Target, the ribosome association toxin RatA from Bdellovibrionales bacterium: MAIQIGIHYQKELESPLSAPQTMDFFWDFERSLFPHFPGLKASENLGNDRYHWIFSPLSYGGYNIQIEFQTQFLREQNRIVVSSVPGVGFTTLDGAWSFYPAGGSTQVGFDFQIKGELALPFFLKGVVAPAAEKELFKLFSQYINNVEKAIQS

Starting minibinder, 64 residues: GPVRVRVDKDDNLHISDEEVEFKFSKDNLDQAAAVLLAFAKYYGDEETDRTVREGFELIRRLRQ

Backbone model:
């Protein structure tokens, strides 16, 4: 009794900062990440670059759809990688920020996979899954818009 | 199990079977209609078809 959902979110933006400065901004998750997700109810620093994310529930026909996961972050030379910790909640976030120098500025690539499972009968997939996926896409679009404004200031 | 529909005292439309119960306000009746059609398609029996037709009549009344 489960409905599988998921989106693949890809976007690029330009940072006015150098690549190292841009990576430093994005590595500061308390400033650059968590404040920019509308509906994020809580984020908890678990140490060792791991975080627990809890969003306000989405509602569909009286059902509260909880979005909750834990993520592990890894800083590489030209990327910040996010990976979901298995077994926490019913949603996952995996992907990367990529940083490409462009003169004195930086081209930032976002590439995320968000997957989830809803505890509803499978025959309702065609009705419920598109609504949930649209909300996930909107959420990440809002994050990108917010973080773009933040890095420009 | 058997599909059921009802309107509560606050004019919310409830649509249920043995596994789930949805509650839709007047602002979400398009979602209610989609759920009714999914139940009709899934169960495919005459009893469910009758209940789904009753559900659409309730939607019509709630929209007035």
């Amino acid at each position: 009794m489960a409905i599988q959902i998921g989106i693949h979110y890809q976007k690029e933006l330009e940072s006015p900062l150098s690549a190292p400065q841009t990576m430093d901004f994005f590595w500061d998750f308390e400033r650059s990440l968590f404040p920019h997700f509308p509906g994020l109810k809580a984020s908890e620093n678990l140490g060792n670059d791991r975080y627990h994310w809890i969003f306000s529930p989405l509602s569909y026909g009286g059902y509260n759809i909880q979005i909750e996961f834990q993520t592990q972050f890894l800083r590489e030379q030209n990327r910040i990688v996010v990976s979901s910790v298995p077994g926490v909640g019913f949603t996952t976030l995996d992907g990367a920020w990529s940083f490409y120098p462009a003169g004195g500025s930086t081209q930032v690539g976002f590439d995320f996979q968000i997957k989830g499972e809803l505890a509803l009968p499978f025959f309702l997939k065609g009705v419920v899954a598109p609504a949930a996926e649209k909300e996930l896409f909107k959420l990440f679009s809002q994050y990108i818009n917010n973080v773009e404004k933040a890095i420009q200031s | 199990g058997p599909v059921r529909v009802r309107v509560d005292k606050d004019d919310n439309l409830h649509i249920s079977d043995e596994e789930v119960e949805f509650k839709f306000s007047k602002d979400n009746l398009d979602q209610a209609a989609a759920v009714l059609l999914a139940f009709a398609k899934y169960y495919g029996d005459e009893e469910t078809d009758r209940t789904v037709r009753e559900g659409f009549e309730l939607i019509r009344r709630l929209r007035q």

The site on RatA has two parts. One runs from Tyr60 through a loop at Gly61 and Gly62 into a strand at Tyr63. The other is a nonpolar stretch, with Leu120 and Pro121 in a loop and Phe123, Leu124, Val127, Val128 and Ala131 in helices. The binder meets them with its third strand (including positions 20 to 24) and first helix (including 31 to 43).

Every structure and binding outcome here is predicted by computation, not measured. Each variant is compared with the parent sequence, the best design up to that point.

## Leucine at 31

Problem: Binder Gln31, in the helix, rests against target Tyr60. Is the glutamine 31 to leucine variant better, worse or a tie?

Solution: Worse, by prediction. Leu31 only grazes target Gly61, Val127 and Ala131. The binder strand gains contacts with Leu120 and Val128, but Glu21 loses its backbone hydrogen bond to Tyr63 and Phe22 leaves Tyr60. The losses probably outweigh the gains.

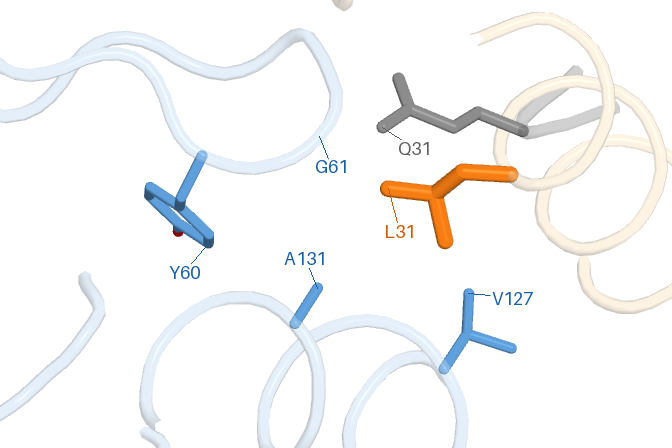
Glutamine 31 to leucine near target Tyr60, Gly61, Val127 and Ala131, with the old side chain gray, the new one orange and the target blue. The close-ups each come from a single predicted structure, whose polar contacts are dashed; the text goes by what most predictions agree on, which may be fewer bonds.

## Tyrosine at 24

Problem: Binder Phe24, on the strand, lies against target Tyr60 and Gly61. If phenylalanine 24 to tyrosine were made, would binding suffer?

Solution: Yes, predicted binding suffers badly, and no reliable complex emerges. The added hydroxyl may lack room or a partner in this arrangement.

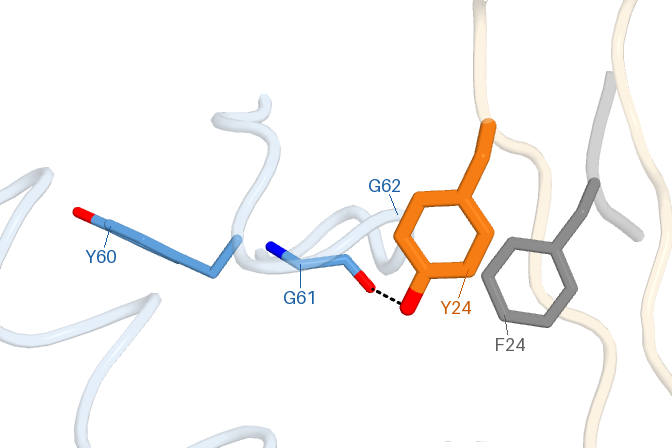
Phenylalanine 24 to tyrosine beside target Tyr60, Gly61 and Gly62.

## Threonine at 20, isoleucine at 31

Problem: Binder Val20 touches target Tyr63 and Pro121, and Gln31 touches Tyr60. Would you expect valine 20 to threonine with glutamine 31 to isoleucine to help engagement?

Solution: No, the pair is predicted to hinder it. Thr20 meets target Leu120, Ile31 meets Gly61 and Ala131, and the Glu21 bond to Tyr63 disappears. That loss, or a hydroxyl on a greasy surface, may be responsible, but the swaps cannot be judged separately.

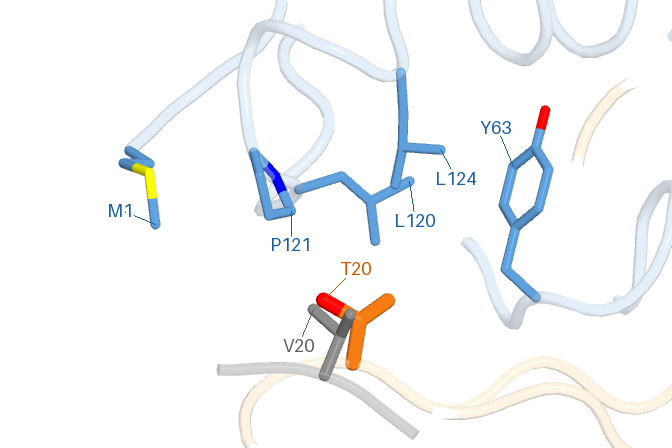
Valine 20 to threonine near target Tyr63, Leu120, Pro121 and Leu124.

## Glycine at 34

Problem: Binder Ala34, in the helix, contacts target Val127. What does alanine 34 to glycine do to complex formation?

Solution: It is predicted to leave it about the same. Gly34 just brushes Val127, suggesting that the lost methyl contributes little.

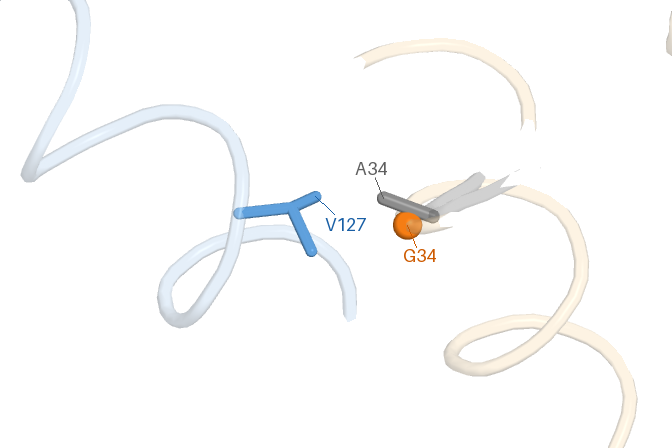
Alanine 34 to glycine opposite target Val127.

## Tyrosine at 22

Problem: Binder Phe22, on the strand, nestles among target Tyr60, Gly61, Tyr63, Leu120 and Leu124. What follows from phenylalanine 22 to tyrosine?

Solution: Decline, and a steep one in the prediction, with no dependable placement of the binder. Burying a hydroxyl among these largely nonpolar neighbours is probably costly.

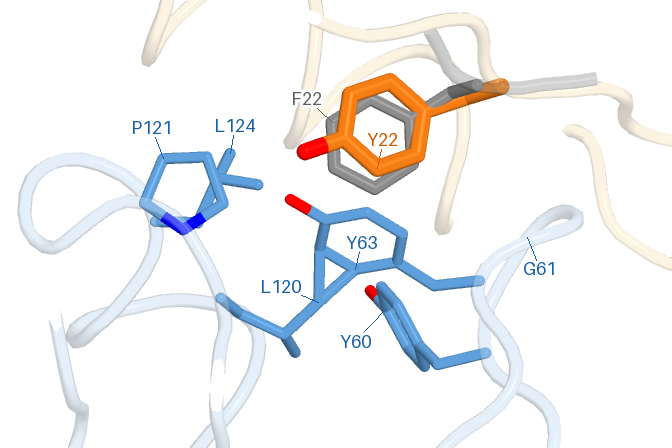
Phenylalanine 22 to tyrosine among target Tyr60, Gly61, Tyr63, Leu120 and Leu124.

## Leucines at 22 and 31

Problem: Binder Phe22 spans both parts of the site, while Gln31 contacts target Tyr60. Is phenylalanine 22 to leucine with glutamine 31 to leucine better, worse or a tie?

Solution: Better, as modelled, and this becomes the parent sequence. Leu22 touches target Leu124, and Leu31 settles against Gly61, Val127 and Ala131. Binder Phe24 gains Gly62 and Phe39 gains Leu124, although the backbone bonds from Glu21 and Lys23 go. Leu31 alone fares worse, so the smaller residue at 22 may let it seat properly. Leu22 is not tested alone.

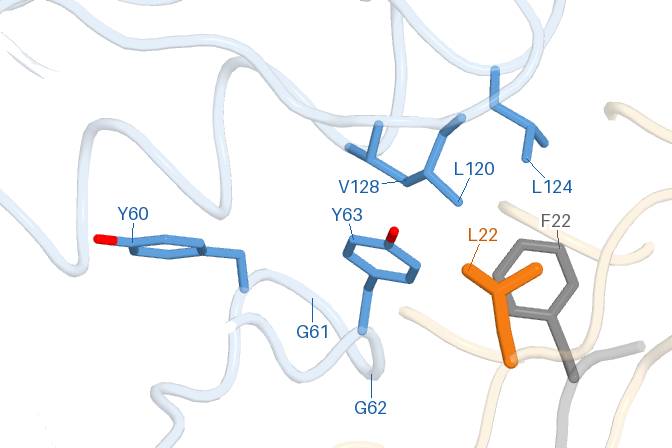
Phenylalanine 22 to leucine near target Tyr60, Gly61, Tyr63, Leu120 and Leu124.

## Leucine at 38

Problem: Binder Ala38, in the helix, touches target Phe123. If alanine 38 to leucine were made, would binding suffer?

Solution: Yes, it is expected to suffer. Leu38 reaches target Phe123, Leu124 and Val127, and binder Leu22 gains Tyr63. The added contacts do not explain the drop, though crowding between the helices is possible.

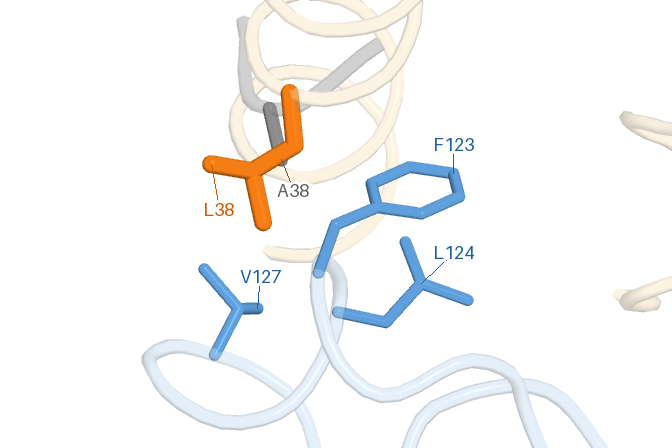
Alanine 38 to leucine facing target Phe123, Leu124 and Val127.

## Threonine at 22

Problem: Binder Leu22 leans on target Leu124. Would you expect leucine 22 to threonine to help engagement?

Solution: No, it should hinder engagement severely. Thr22 loses Leu124 and only skims Leu120. It is probably too short and too polar for this space.

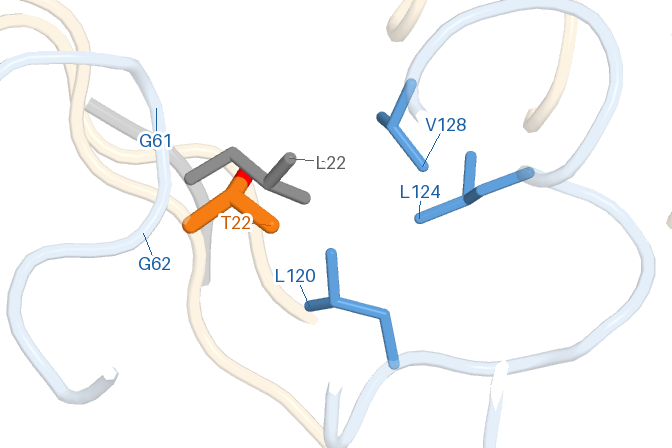
Leucine 22 to threonine near target Leu120, Leu124 and Val128.

## Histidine replacing Phe24

Problem: Binder Phe24 now covers target Gly61 and Gly62. What does phenylalanine 24 to histidine do to complex formation?

Solution: Complex formation is predicted to be disfavoured. His24 makes only faint contact with the glycines, though binder Asn28 picks up Gly61. Glycines leave their backbone exposed, and a smaller, more polar ring probably covers it less well.

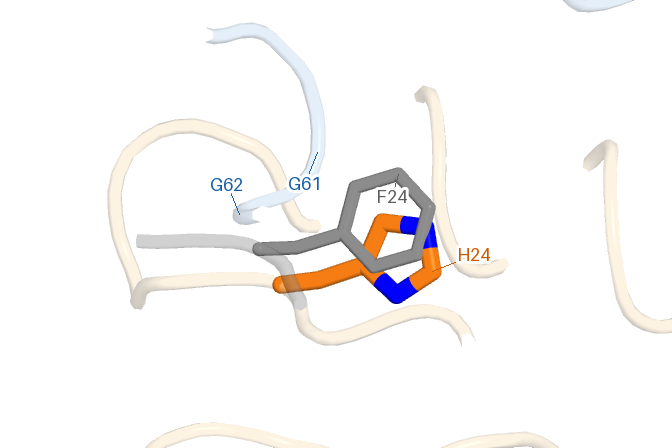
Phenylalanine 24 to histidine over target Gly61 and Gly62.

## Tyrosine at 24 beside the leucines

Problem: Binder Phe24 sits on target Gly61 and Gly62, in a parent sequence carrying Leu22 and Leu31. What follows from phenylalanine 24 to tyrosine here?

Solution: Improvement, by prediction, and the swap is kept. Tyr24 stays on both glycines and hydrogen bonds to the Gly61 backbone, while binder Leu22 gains Tyr63. The same swap fares far worse in the starting design, so the leucines seem to reposition the ring where its hydroxyl finds a partner.

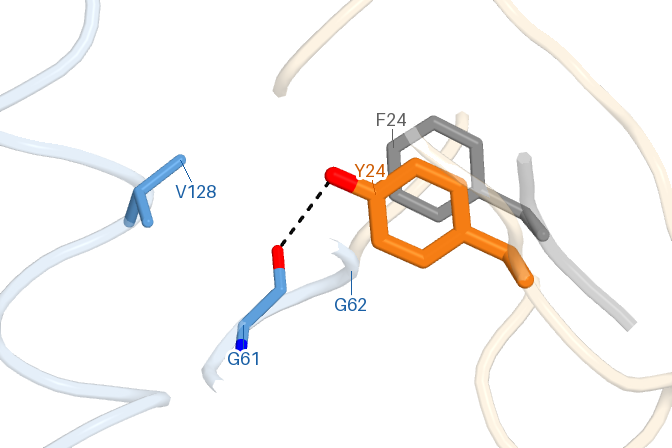
Phenylalanine 24 to tyrosine with target Gly61, Gly62 and Val128.

## Phenylalanine at 31, lysine at 39

Problem: In the binder helix, Leu31 touches target Gly61, Val127 and Ala131, and Phe39 touches Phe123 and Leu124. Is leucine 31 to phenylalanine with phenylalanine 39 to lysine better, worse or a tie?

Solution: Far worse in the prediction, which finds no trustworthy bound arrangement. The ring may be too bulky at 31, or the charge unwelcome at 39, and this variant cannot tell them apart.

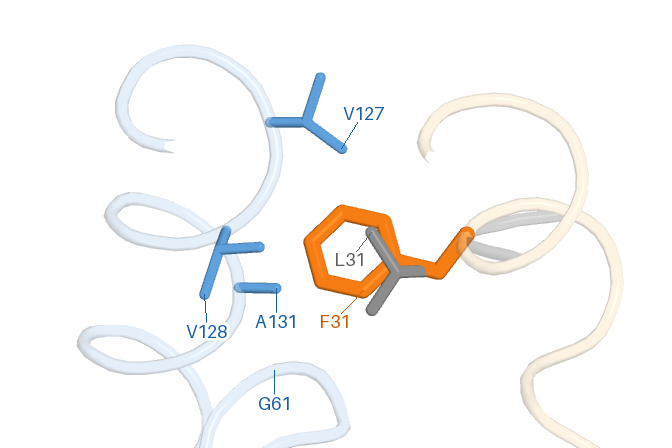
Leucine 31 to phenylalanine, laid onto the parent's pose, near target Gly61, Val127, Val128 and Ala131.

## Phenylalanine at 20

Problem: Binder Val20, on the strand, now contacts target Leu120 and Pro121. If valine 20 to phenylalanine were made, would binding suffer?

Solution: No, predicted binding actually improves, and Phe20 joins the parent sequence. It keeps those contacts and extends to target Leu124, while binder Tyr43 gains Phe123. The larger ring likely covers nonpolar surface that valine cannot reach.

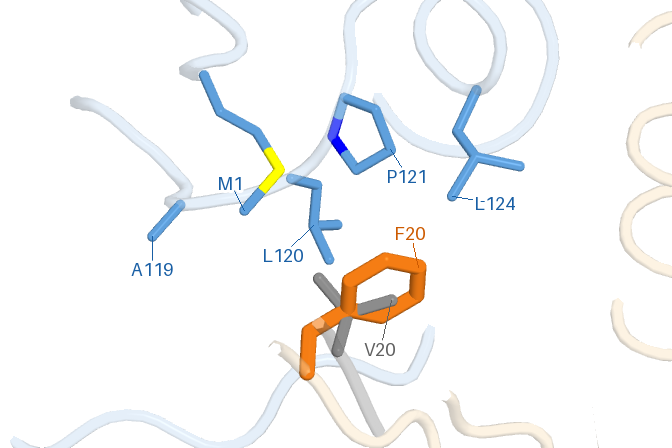
Valine 20 to phenylalanine against target Leu120, Pro121 and Leu124.

## Alanine at 19

Problem: Binder Glu19, in a loop, has no lasting contact with the target. Would you expect glutamate 19 to alanine to help engagement?

Solution: No, modelled engagement seems unaffected, and Glu19 stays. Ala19 makes no lasting contact either, so the position probably lies outside the interface.

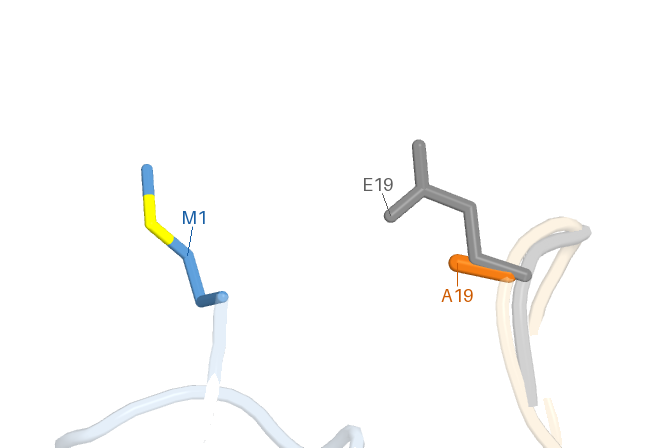
Glutamate 19 to alanine, shown with target Met1.

## Histidine replacing Tyr24

Problem: Binder Tyr24 covers target Gly61 and Gly62 and hydrogen bonds to the Gly61 backbone. What does tyrosine 24 to histidine do to complex formation?

Solution: It is predicted to be strongly disfavoured. His24 still bonds to Gly61 but no longer lies against the glycines. The bond apparently needs the broad ring contact too.

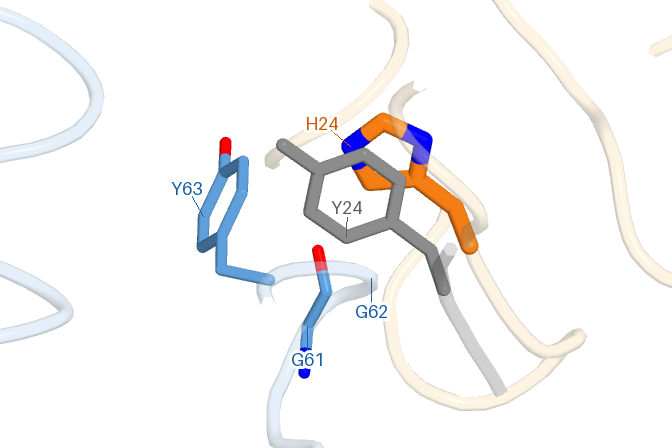
Tyrosine 24 to histidine beside target Gly61, Gly62 and Tyr63.

## Arginine at 39

Problem: Binder Phe39 presses against target Phe123 and Leu124. What follows from phenylalanine 39 to arginine?

Solution: Decline, predicted to be large. Arg39 retains Phe123 but loses Leu124. A flexible, charged side chain probably suits this greasy patch poorly, which also fits the variant containing Lys39.

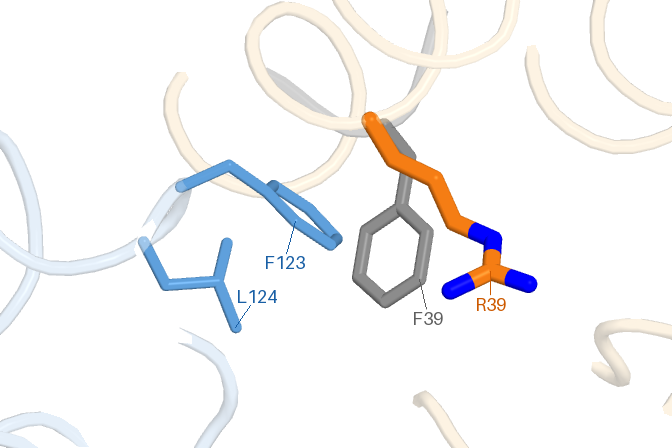
Phenylalanine 39 to arginine facing target Phe123 and Leu124.

## Glutamate at 22

Problem: Binder Leu22 now sits among target Gly62, Tyr63 and Leu120. Is leucine 22 to glutamate better, worse or a tie?

Solution: Far worse, as computed, with no convincing complex. A carboxylate here would likely shed water without finding a countercharge, echoing the trouble with tyrosine and threonine.

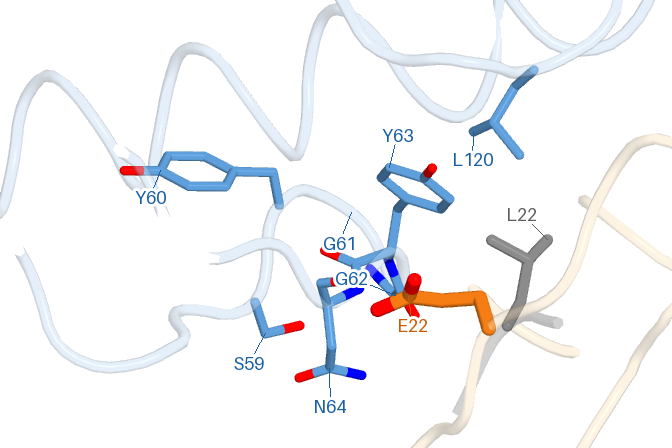
Leucine 22 to glutamate, laid onto the parent's pose, near target Gly62, Tyr63 and Leu120.

## What RatA asks of a binder

The best design carries Phe20, Leu22, Tyr24 and Leu31: GPVRVRVDKDDNLHISDEEFELKYSKDNLDLAAAVLLAFAKYYGDEETDRTVREGFELIRRLRQ

It is predicted to bind far better than the start, with a confidently modelled interface.

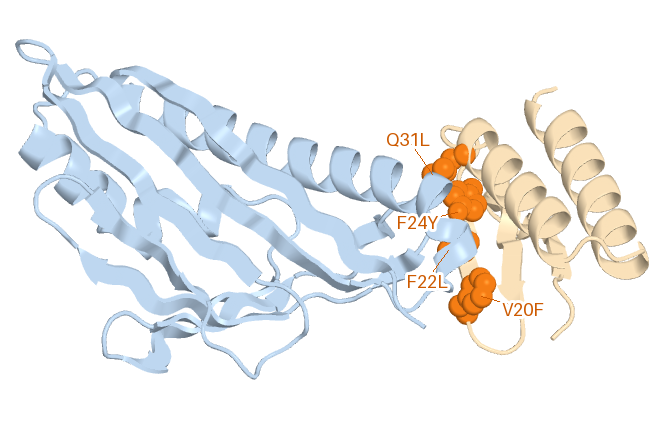
The final complex, with the target pale blue, the binder pale orange and the changed side chains as orange spheres.

On the binder strand, the predictions favor a large nonpolar ring at 20 over target Leu120, Pro121 and Leu124, and leucine at 22 against Gly62, Tyr63 and Leu120. Binder Lys23 pairs backbone to backbone with target Gly62. At 24 they favor tyrosine, covering the target's glycine loop and bonding to Gly61, but only once Leu22 and Leu31 are present.

On the binder helix, they favor Leu31, alongside Leu22, against target Gly61, Val127 and Ala131, and Phe39 against Phe123 and Leu124. Binder Tyr42 and Tyr43 also touch Phe123, though neither is varied. Position 34 tolerates alanine or glycine, and 19 glutamate or alanine.

The predictions argue against polar or charged side chains at 22, histidine at 24, positive charge at 39 and enlarging Ala38 to leucine.